Student: The target is an acyl-CoA thioesterase from an Actinomycetales bacterium: MNQPARVHVRSYQVRVEDLNPSGHMDNLCIMRAFDEARHVLLGMRGPGGVVVAPGMLDVAGPGVTQLVARHQVDYVRELHYDPDHPLEVRIWVCRVGGSSFDLAAEVRQRAGDEVAAVIASTTVLLDVATARPWPMSEHVRIAIASYLGPAPAFRSGR

The starting design is an 85-residue minibinder: RRFTEDELRERFRVAEEGVREYFGDREFEVAFPLEGDDQAVFFFYVRNPDDGTVDLAAFYFDDGDPEEELVFVRLSEEEFDRLFR

Co-folded model of the target and the binder:
């Protein structure tokens, strides 16, 4: 399996509220960690495409927004509460379309560990004025393609 | 991956020829190739230190759709460094 040449790497500090009643890490923690890393990478937009937090998609300009169309997640290994070592989230792009792209991600208990979760996430860019898919500008396409890498390895039949 | 070394080499020759035509006598650098499963991109660039910009060429190709596309943009040096650091 190919490894991505460029990845965006983030740390996620685990919290007591990430524990389930049995004292283990909640699987929803994985999606929270991914979502935080995704927003740091891409930025955040509010109503009307207004930039709320800066990121890679800022070059799209006003009037464009993003919509997550789909998540796919494999939970491969159990995570443990370890406040001294943040989770590691690695994100890259595994598909670039005309108005959409797929992020791939891997979550690890800490840097250097085996993968605990594998994620694929499809984002569609929308033109706020028309409510239609927004064809990527060249600057946006270049920014997204600068992280191009292989599809994530999902476990089949499990 | 889906691309062979021969496929990548052939596509790189095509890209370099198109990029050379665009950049003319200017010496360009290759950032690095990036490969997905059925998509790839090559980046080429020339820095313009006098005005703090970078001329970037991106050559896209897709195994499932043989159309290739060569795109040129100008970035600030700050934007380029952020994208390729």
């Amino acid at each position: 399996m190919n490894q991505p040449a460029r990845v965006h790497v983030r740390s996620y500090q685990v919290r007591v509220e990430d524990l389930n009643p049995s004292g283990h890490m909640d699987n929803l923690c994985i999606m929270r960690a991914f979502d935080e890393a995704r927003h740091v990478l891409l930025g955040m937009r509010g109503p009307g495409g207004v930039v709320v937090a800066p990121g890679m998609l800022d070059v799209a300009g006003p009037g464009v927004t993003q919509l997550v169309a789909r998540h796919q997640v494999d939970y491969v290994r159990e995570l443990h509460y370890d406040p001294d070592h943040p989770l590691e989230v690695r994100i890259w792009v595994c598909r670039v379309g005309g108005s959409s792209f797929d992020l791939a991600a891997e979550v690890r208990q800490r840097a250097g560990d085996e993968v605990a979760a594998v994620i694929a996430s499809t984002t569609v860019l929308l033109d706020v004025a028309t409510a239609r898919p927004w064809p990527m500008s060249e600057h946006v396409r270049i920014a997204i393609a600068s992280y191009l890498g292989p599809a994530p390895a999902f476990r089949s039949g499990r | 991956r889906r691309f062979t070394e021969d496929e990548l080499r052939e596509r790189f020759r095509v890209a370099e020829e198109g990029v050379r035509e665009y950049f003319g006598d200017r010496e360009f650098e290759v950032a690095f190739p990036l490969e997905g499963d059925d998509q790839a991109v090559f980046f080429f660039y020339v820095r313009n230190p006098d005005d703090g910009t970078v001329d970037l060429a991106a050559f896209y190709f897709d195994d499932g759709d043989p159309e290739e596309e060569l795109v040129f943009v100008r970035l600030s040096e700050e934007e380029f460094d952020r994208l390729f650091r």

Where does it sit?

Tutor: Its strands lie against the target helix spanning Glu138 to Tyr147. Nearby are the target's Leu148 to Ala151 loop, its Cys94 to Val96 strand, and its N-terminal Asn2, Ala5 and Arg6. All structures and binding effects here are computed, not measured. Changes are always in the binder, and each mutant is compared with the parent sequence, the best so far.

Student: What does Asp37Tyr + Gln39Trp + Ala40Trp + Leu83Trp do? Asp37, Gln39 and Leu83 hydrogen-bond to the target backbone at Ala151, Val96 and Arg6 respectively, while Ala40 grazes target Leu148.

Tutor: It is predicted to be strongly deleterious. No reliable binding mode emerges. Four large aromatics may crowd the interface, but none can be blamed individually.

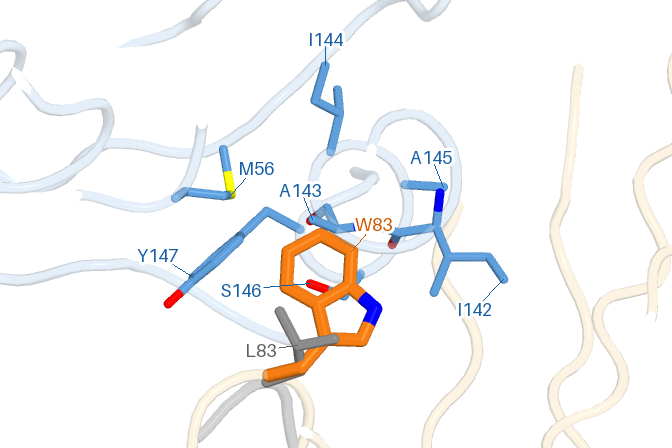
Leu83Trp overlaid on the parent pose near target Ile142 and Ala143, with the old side chain gray, the new orange and target residues blue. The close-ups each come from a single predicted structure, whose polar contacts are dashed; the discussion ignores those that don't recur across predictions.

Student: And Glu35Val? This loop glutamate only brushes target Leu148, Gly149 and Pro150.

Tutor: That is predicted to be beneficial, and it becomes the parent sequence. Valine's contact is equally faint, though binder Val41 gains target Ala145 and binder Ala58 loses target Ile142. Removing a charge beside a nonpolar loop may help, but the contacts offer no clear explanation.

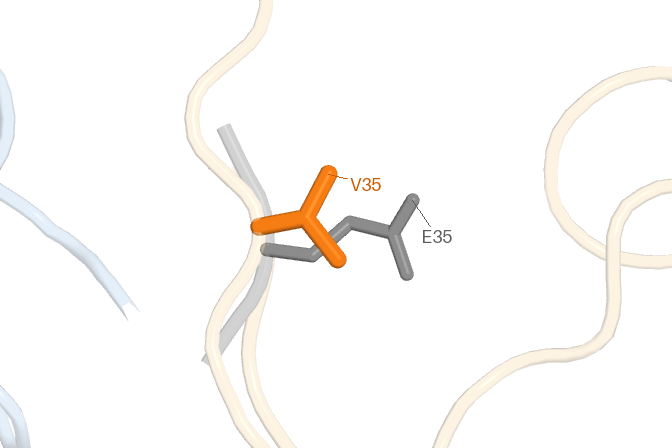
Glu35Val, with no target residue near enough to draw.

Student: Leu56, in the second strand, rests against target Ile142. What about Leu56Val?

Tutor: The mutant is expected to be a weaker binder. Valine makes no lasting target contact, although binder Ala58 regains Ile142. Leucine's extra length probably matters for reaching this hydrophobic residue.

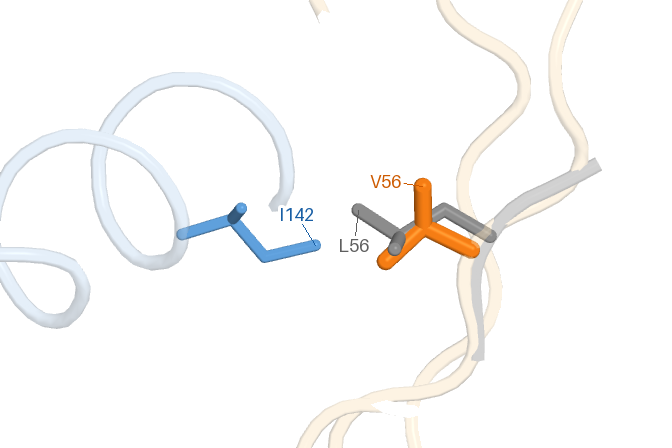
Leu56Val beside target Ile142.

Student: How about Phe72Ser? The phenylalanine, in the third strand, has no persistent contact with the target.

Tutor: The change is predicted to be deleterious. Serine skims target Glu138, and binder Tyr60 replaces Val41 on target Ala145. The ring may support the binder's own sheet, so losing it could disturb the binding face indirectly.

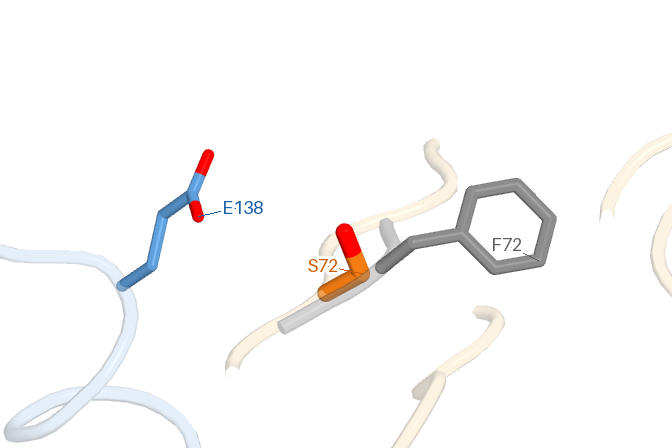
Phe72Ser near target Glu138.

Student: Take Arg2Ile + Val35Phe + Glu69Asp + Leu83Trp. Arg2 hydrogen-bonds to target Asn2, Val35 brushes the target's Leu148 loop, Glu69 salt-bridges target Arg141, and Leu83 meets target Arg6 and Ala143.

Tutor: A much weaker binder is expected, with no trustworthy pose. Isoleucine cannot make a side-chain hydrogen bond, aspartate has less reach, and two positions grow bulky. Any of these could contribute.

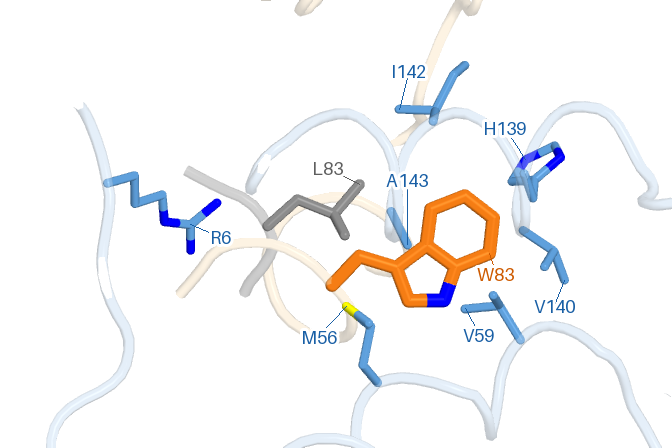
Leu83Trp overlaid on the parent pose near target Arg6, His139 and Ala143.

Student: What of Arg2Gln + Gln39Tyr + Tyr60Pro + Arg74Tyr? In order, the old residues meet target Asn2, Val96, Arg141 and, faintly, His139.

Tutor: Together they are predicted to be severely deleterious, and the complex cannot be placed with confidence. Proline lacks the backbone NH used in strand pairing, so it may damage the sheet, though the other changes are also suspects.

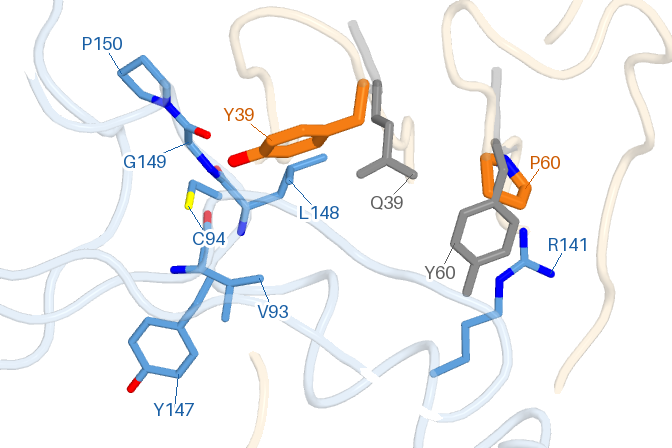
Gln39Tyr and Tyr60Pro overlaid on the parent pose near target Cys94, Arg141 and Leu148.

Student: And Phe32Arg + Leu34Asn + Asp65Leu + Arg85Pro, all in loops? Phe32 lies against target Arg6, and Leu34 against target Ser146 and Leu148. Asp65 has no regular partner, and Arg85 grazes target Arg6.

Tutor: This one is expected to be a stronger binder and is the new parent sequence. Asn34 keeps leucine's contacts and adds hydrogen bonds to the backbone of target Ser146 and Leu148. An amide plausibly suits the exposed backbone where a helix ends. Arg32 touches target Ala5 and Arg6 despite the like charge, and binder Arg82 gains a backbone bond to Arg6. Leu65 and Pro85 make little or no contact. No single change can take the credit.

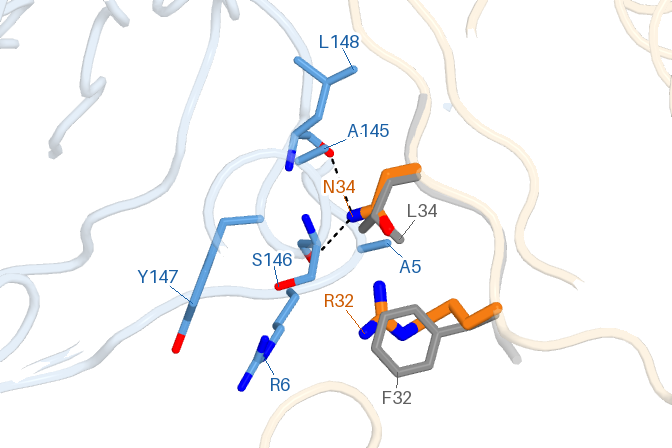
Leu34Asn and Phe32Arg with target Ala5, Arg6, Ser146 and Leu148.

Student: Gln39, in the first strand, now lies against target Arg95 and Val96, still bonding to the Val96 backbone. What does Gln39Phe do?

Tutor: Even alone, it is predicted to be highly deleterious, leaving no dependable pose. Phenylalanine's side chain cannot hydrogen-bond, which suggests that glutamine's link to the target strand is an anchor.

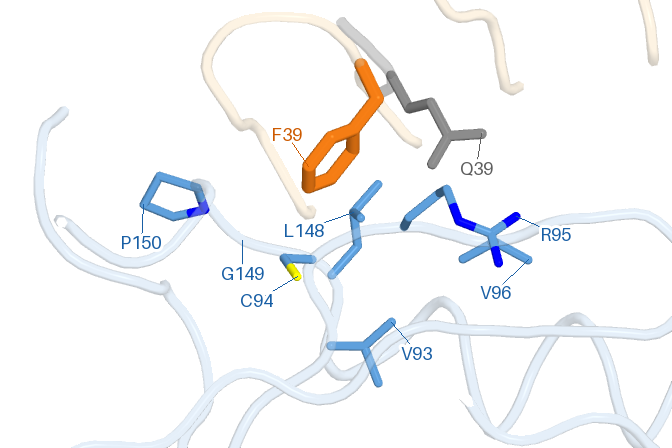
Gln39Phe overlaid on the parent pose near target Cys94, Arg95 and Val96.

Student: Consider Arg2Pro + Gly36Ala + Tyr60Phe + Arg82Asp. Arg2 bonds to target Asn2, Gly36 skims the target's Leu148 loop, Tyr60 touches target Arg141 and Ala145, and Arg82 has its backbone bond to target Arg6.

Tutor: Expect a weaker binder. Phe60 and Asp82 preserve the old contacts, but Pro2 loses its partner. Ala36 settles against target Leu148 and Gly149, while binder Asp37 stops packing against target Pro150 and Ala151. The added methyl may nudge that loop, though its effect is not isolated.

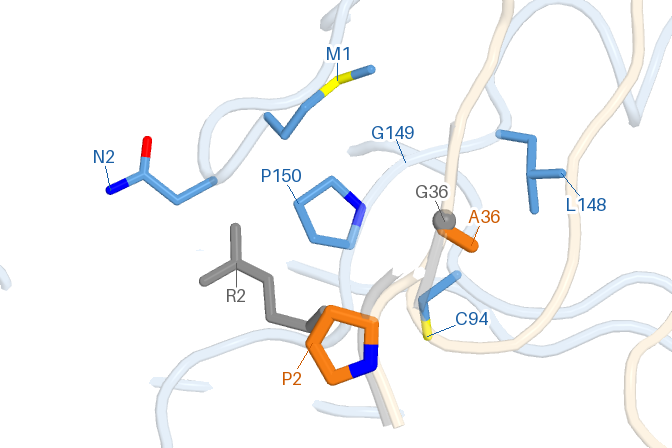
Gly36Ala and Arg2Pro with target Asn2, Leu148, Gly149 and Pro150.

Student: What about Val71Ser, where the third strand touches target Glu138?

Tutor: It is predicted to be roughly neutral, so the parent sequence stays. Serine hydrogen-bonds to Glu138, and binder Glu79 gains a bond to target His139. Such bonds may merely replace ones made with water.

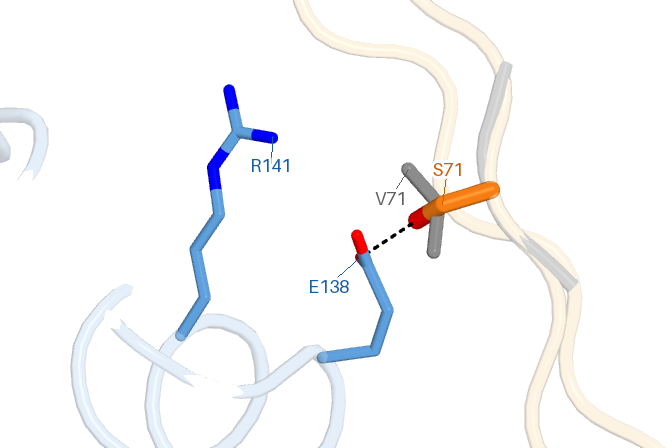
Val71Ser with target Glu138 and Arg141.

Student: And Ala40Tyr? That first-strand alanine only just reaches target Leu148.

Tutor: The prediction is that it is deleterious. Tyrosine touches Leu148 no more firmly. Binder Phe84 and Pro85 gain contacts, but the binder's Arg2 bond to target Asn2 and Asp37 packing against target Pro150 disappear. The bulk may unsettle the fit.

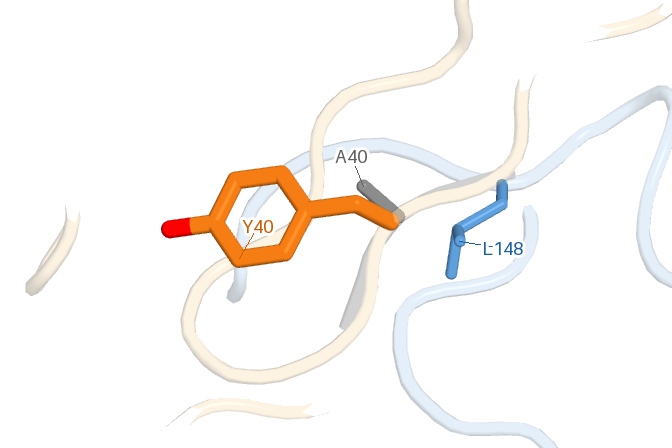
Ala40Tyr beside target Leu148.

Student: How does Phe12Tyr + Asn34Pro + Tyr60Phe + Leu75Ile fare? Phe12, in the first helix, makes no sustained target contact. Asn34 bonds to target Ser146 and Leu148, Tyr60 touches target Arg141 and Ala145, and Leu75 touches target His139.

Tutor: It is expected to be a weaker binder. Tyr12 remains off the interface, and Phe60 and Ile75 keep their partners. Pro34 still packs but loses the hydrogen bonds, and binder Arg32 leaves target Arg6. That fits a useful role for Asn34 without proving one.

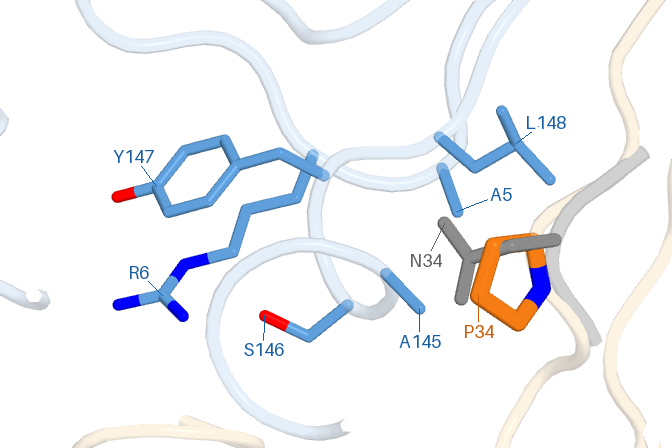
Asn34Pro with target Arg6, Ser146 and Leu148.

Student: What happens with Gln39His, at the residue bonded to the backbone of target Val96?

Tutor: A large deleterious effect is predicted. Histidine merely grazes target Arg95, Val96 and Leu148, and the bond is gone. Since phenylalanine also fares badly, polarity alone seems insufficient, and glutamine's reach and flexible amide probably matter.

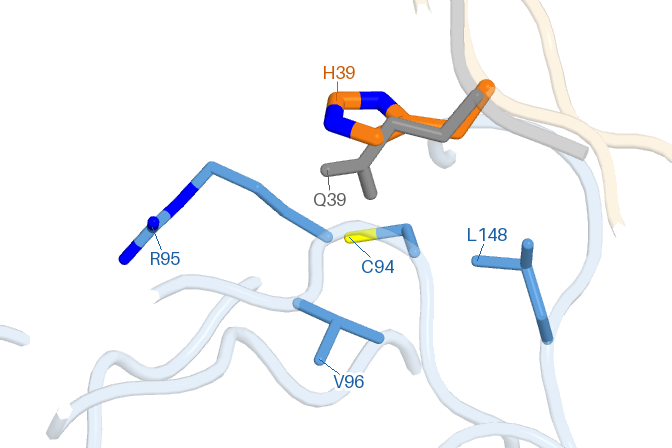
Gln39His with target Arg95, Val96 and Leu148.

Student: And Asp37Ser + Ala40Asn + Glu79Gln + Pro85Met? Asp37 touches target Pro150 and bonds to the Ala151 backbone. The others, in order, brush target Leu148, His139 and Arg6.

Tutor: This mutant is expected to be a far weaker binder, with no credible pose. Asp37 has the most contact to lose, making it a reasonable but unconfirmed cause.

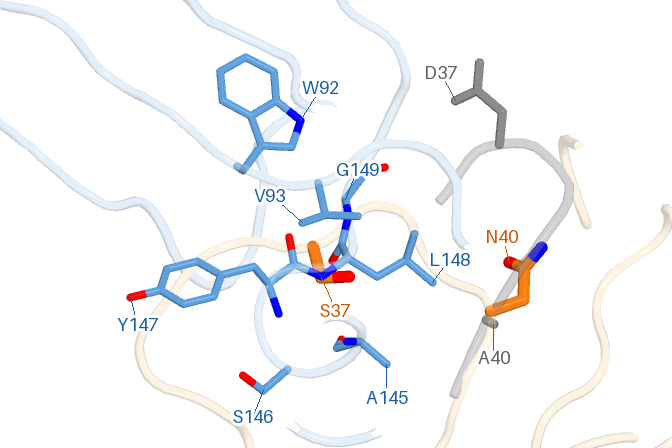
Asp37Ser and Ala40Asn overlaid on the parent pose near target Tyr147, Leu148 and Gly149.

Student: What about Arg32His + Leu75Arg + Leu83Ile + Pro85Ser? Arg32, Leu83 and, faintly, Pro85 meet target Arg6. Leu83 also touches target Ala143, and Leu75 target His139.

Tutor: The set is predicted to be strongly deleterious. The binder shifts, and none of the new residues holds a target contact. Altering the Arg6 contacts while placing a charge beside His139 may be too much at once.

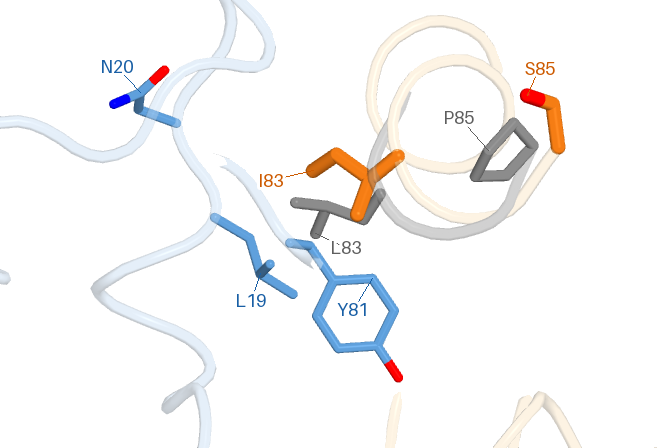
Leu83Ile and Pro85Ser, with the parent overlaid on the mutant's pose, near target Leu19, Asn20 and Tyr81.

Student: And Tyr60Gln + Val71Ser + Glu79Phe + Arg82Phe? Tyr60 touches target Arg141 and Ala145, Val71 touches target Glu138, Glu79 grazes target His139, and Arg82 bonds to target Arg6.

Tutor: A much weaker binder is expected. The pose moves, and all four positions lose touch with the target. Val71Ser alone is predicted to be neutral, so suspicion falls on the lost ring at 60 or the two phenylalanines in the second helix.

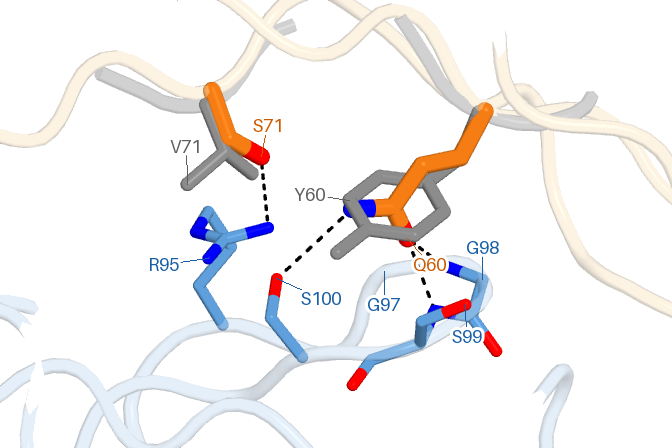
Tyr60Gln and Val71Ser, with the parent overlaid on the mutant's pose, near target Arg95, Gly97 and Ser99.

Student: Which design is best overall?

Tutor: The one carrying Phe32Arg + Leu34Asn + Glu35Val + Asp65Leu + Arg85Pro, expected to be a stronger binder than the start, with a confidently modelled interface: RRFTEDELRERFRVAEEGVREYFGDREFEVARPNVGDDQAVFFFYVRNPDDGTVDLAAFYFDDGLPEEELVFVRLSEEEFDRLFP

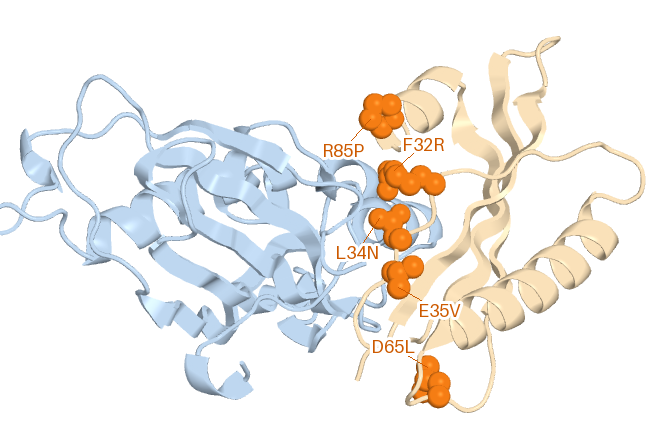
The final complex, with the target pale blue, the binder pale orange and changed side chains as orange spheres.

Student: So what does this target want?

Tutor: The predictions favor polar side chains that reach its exposed backbone: binder Gln39 at target Val96 above all, and probably Asn34 at target Ser146 and Leu148 and Asp37 at target Ala151. They favor valine over glutamate at binder position 35.

Along the target helix, they favor hydrophobic cover, with binder Leu56 long enough to reach Ile142. Binder Val41, Phe43, Tyr60, Val73, Leu75 and Leu83 complete that surface, and Glu69 pairs with target Arg141, though none of these is tested alone. Binder position 71 accepts valine or serine, while binder Arg32 and backbone bonds from positions 82 and 83 hold target Arg6.

In the binder, the predictions argue against rings at 39, bulk at 40, shortening Leu56, and stripping the ring from Phe72, even though it makes no steady contact with the target.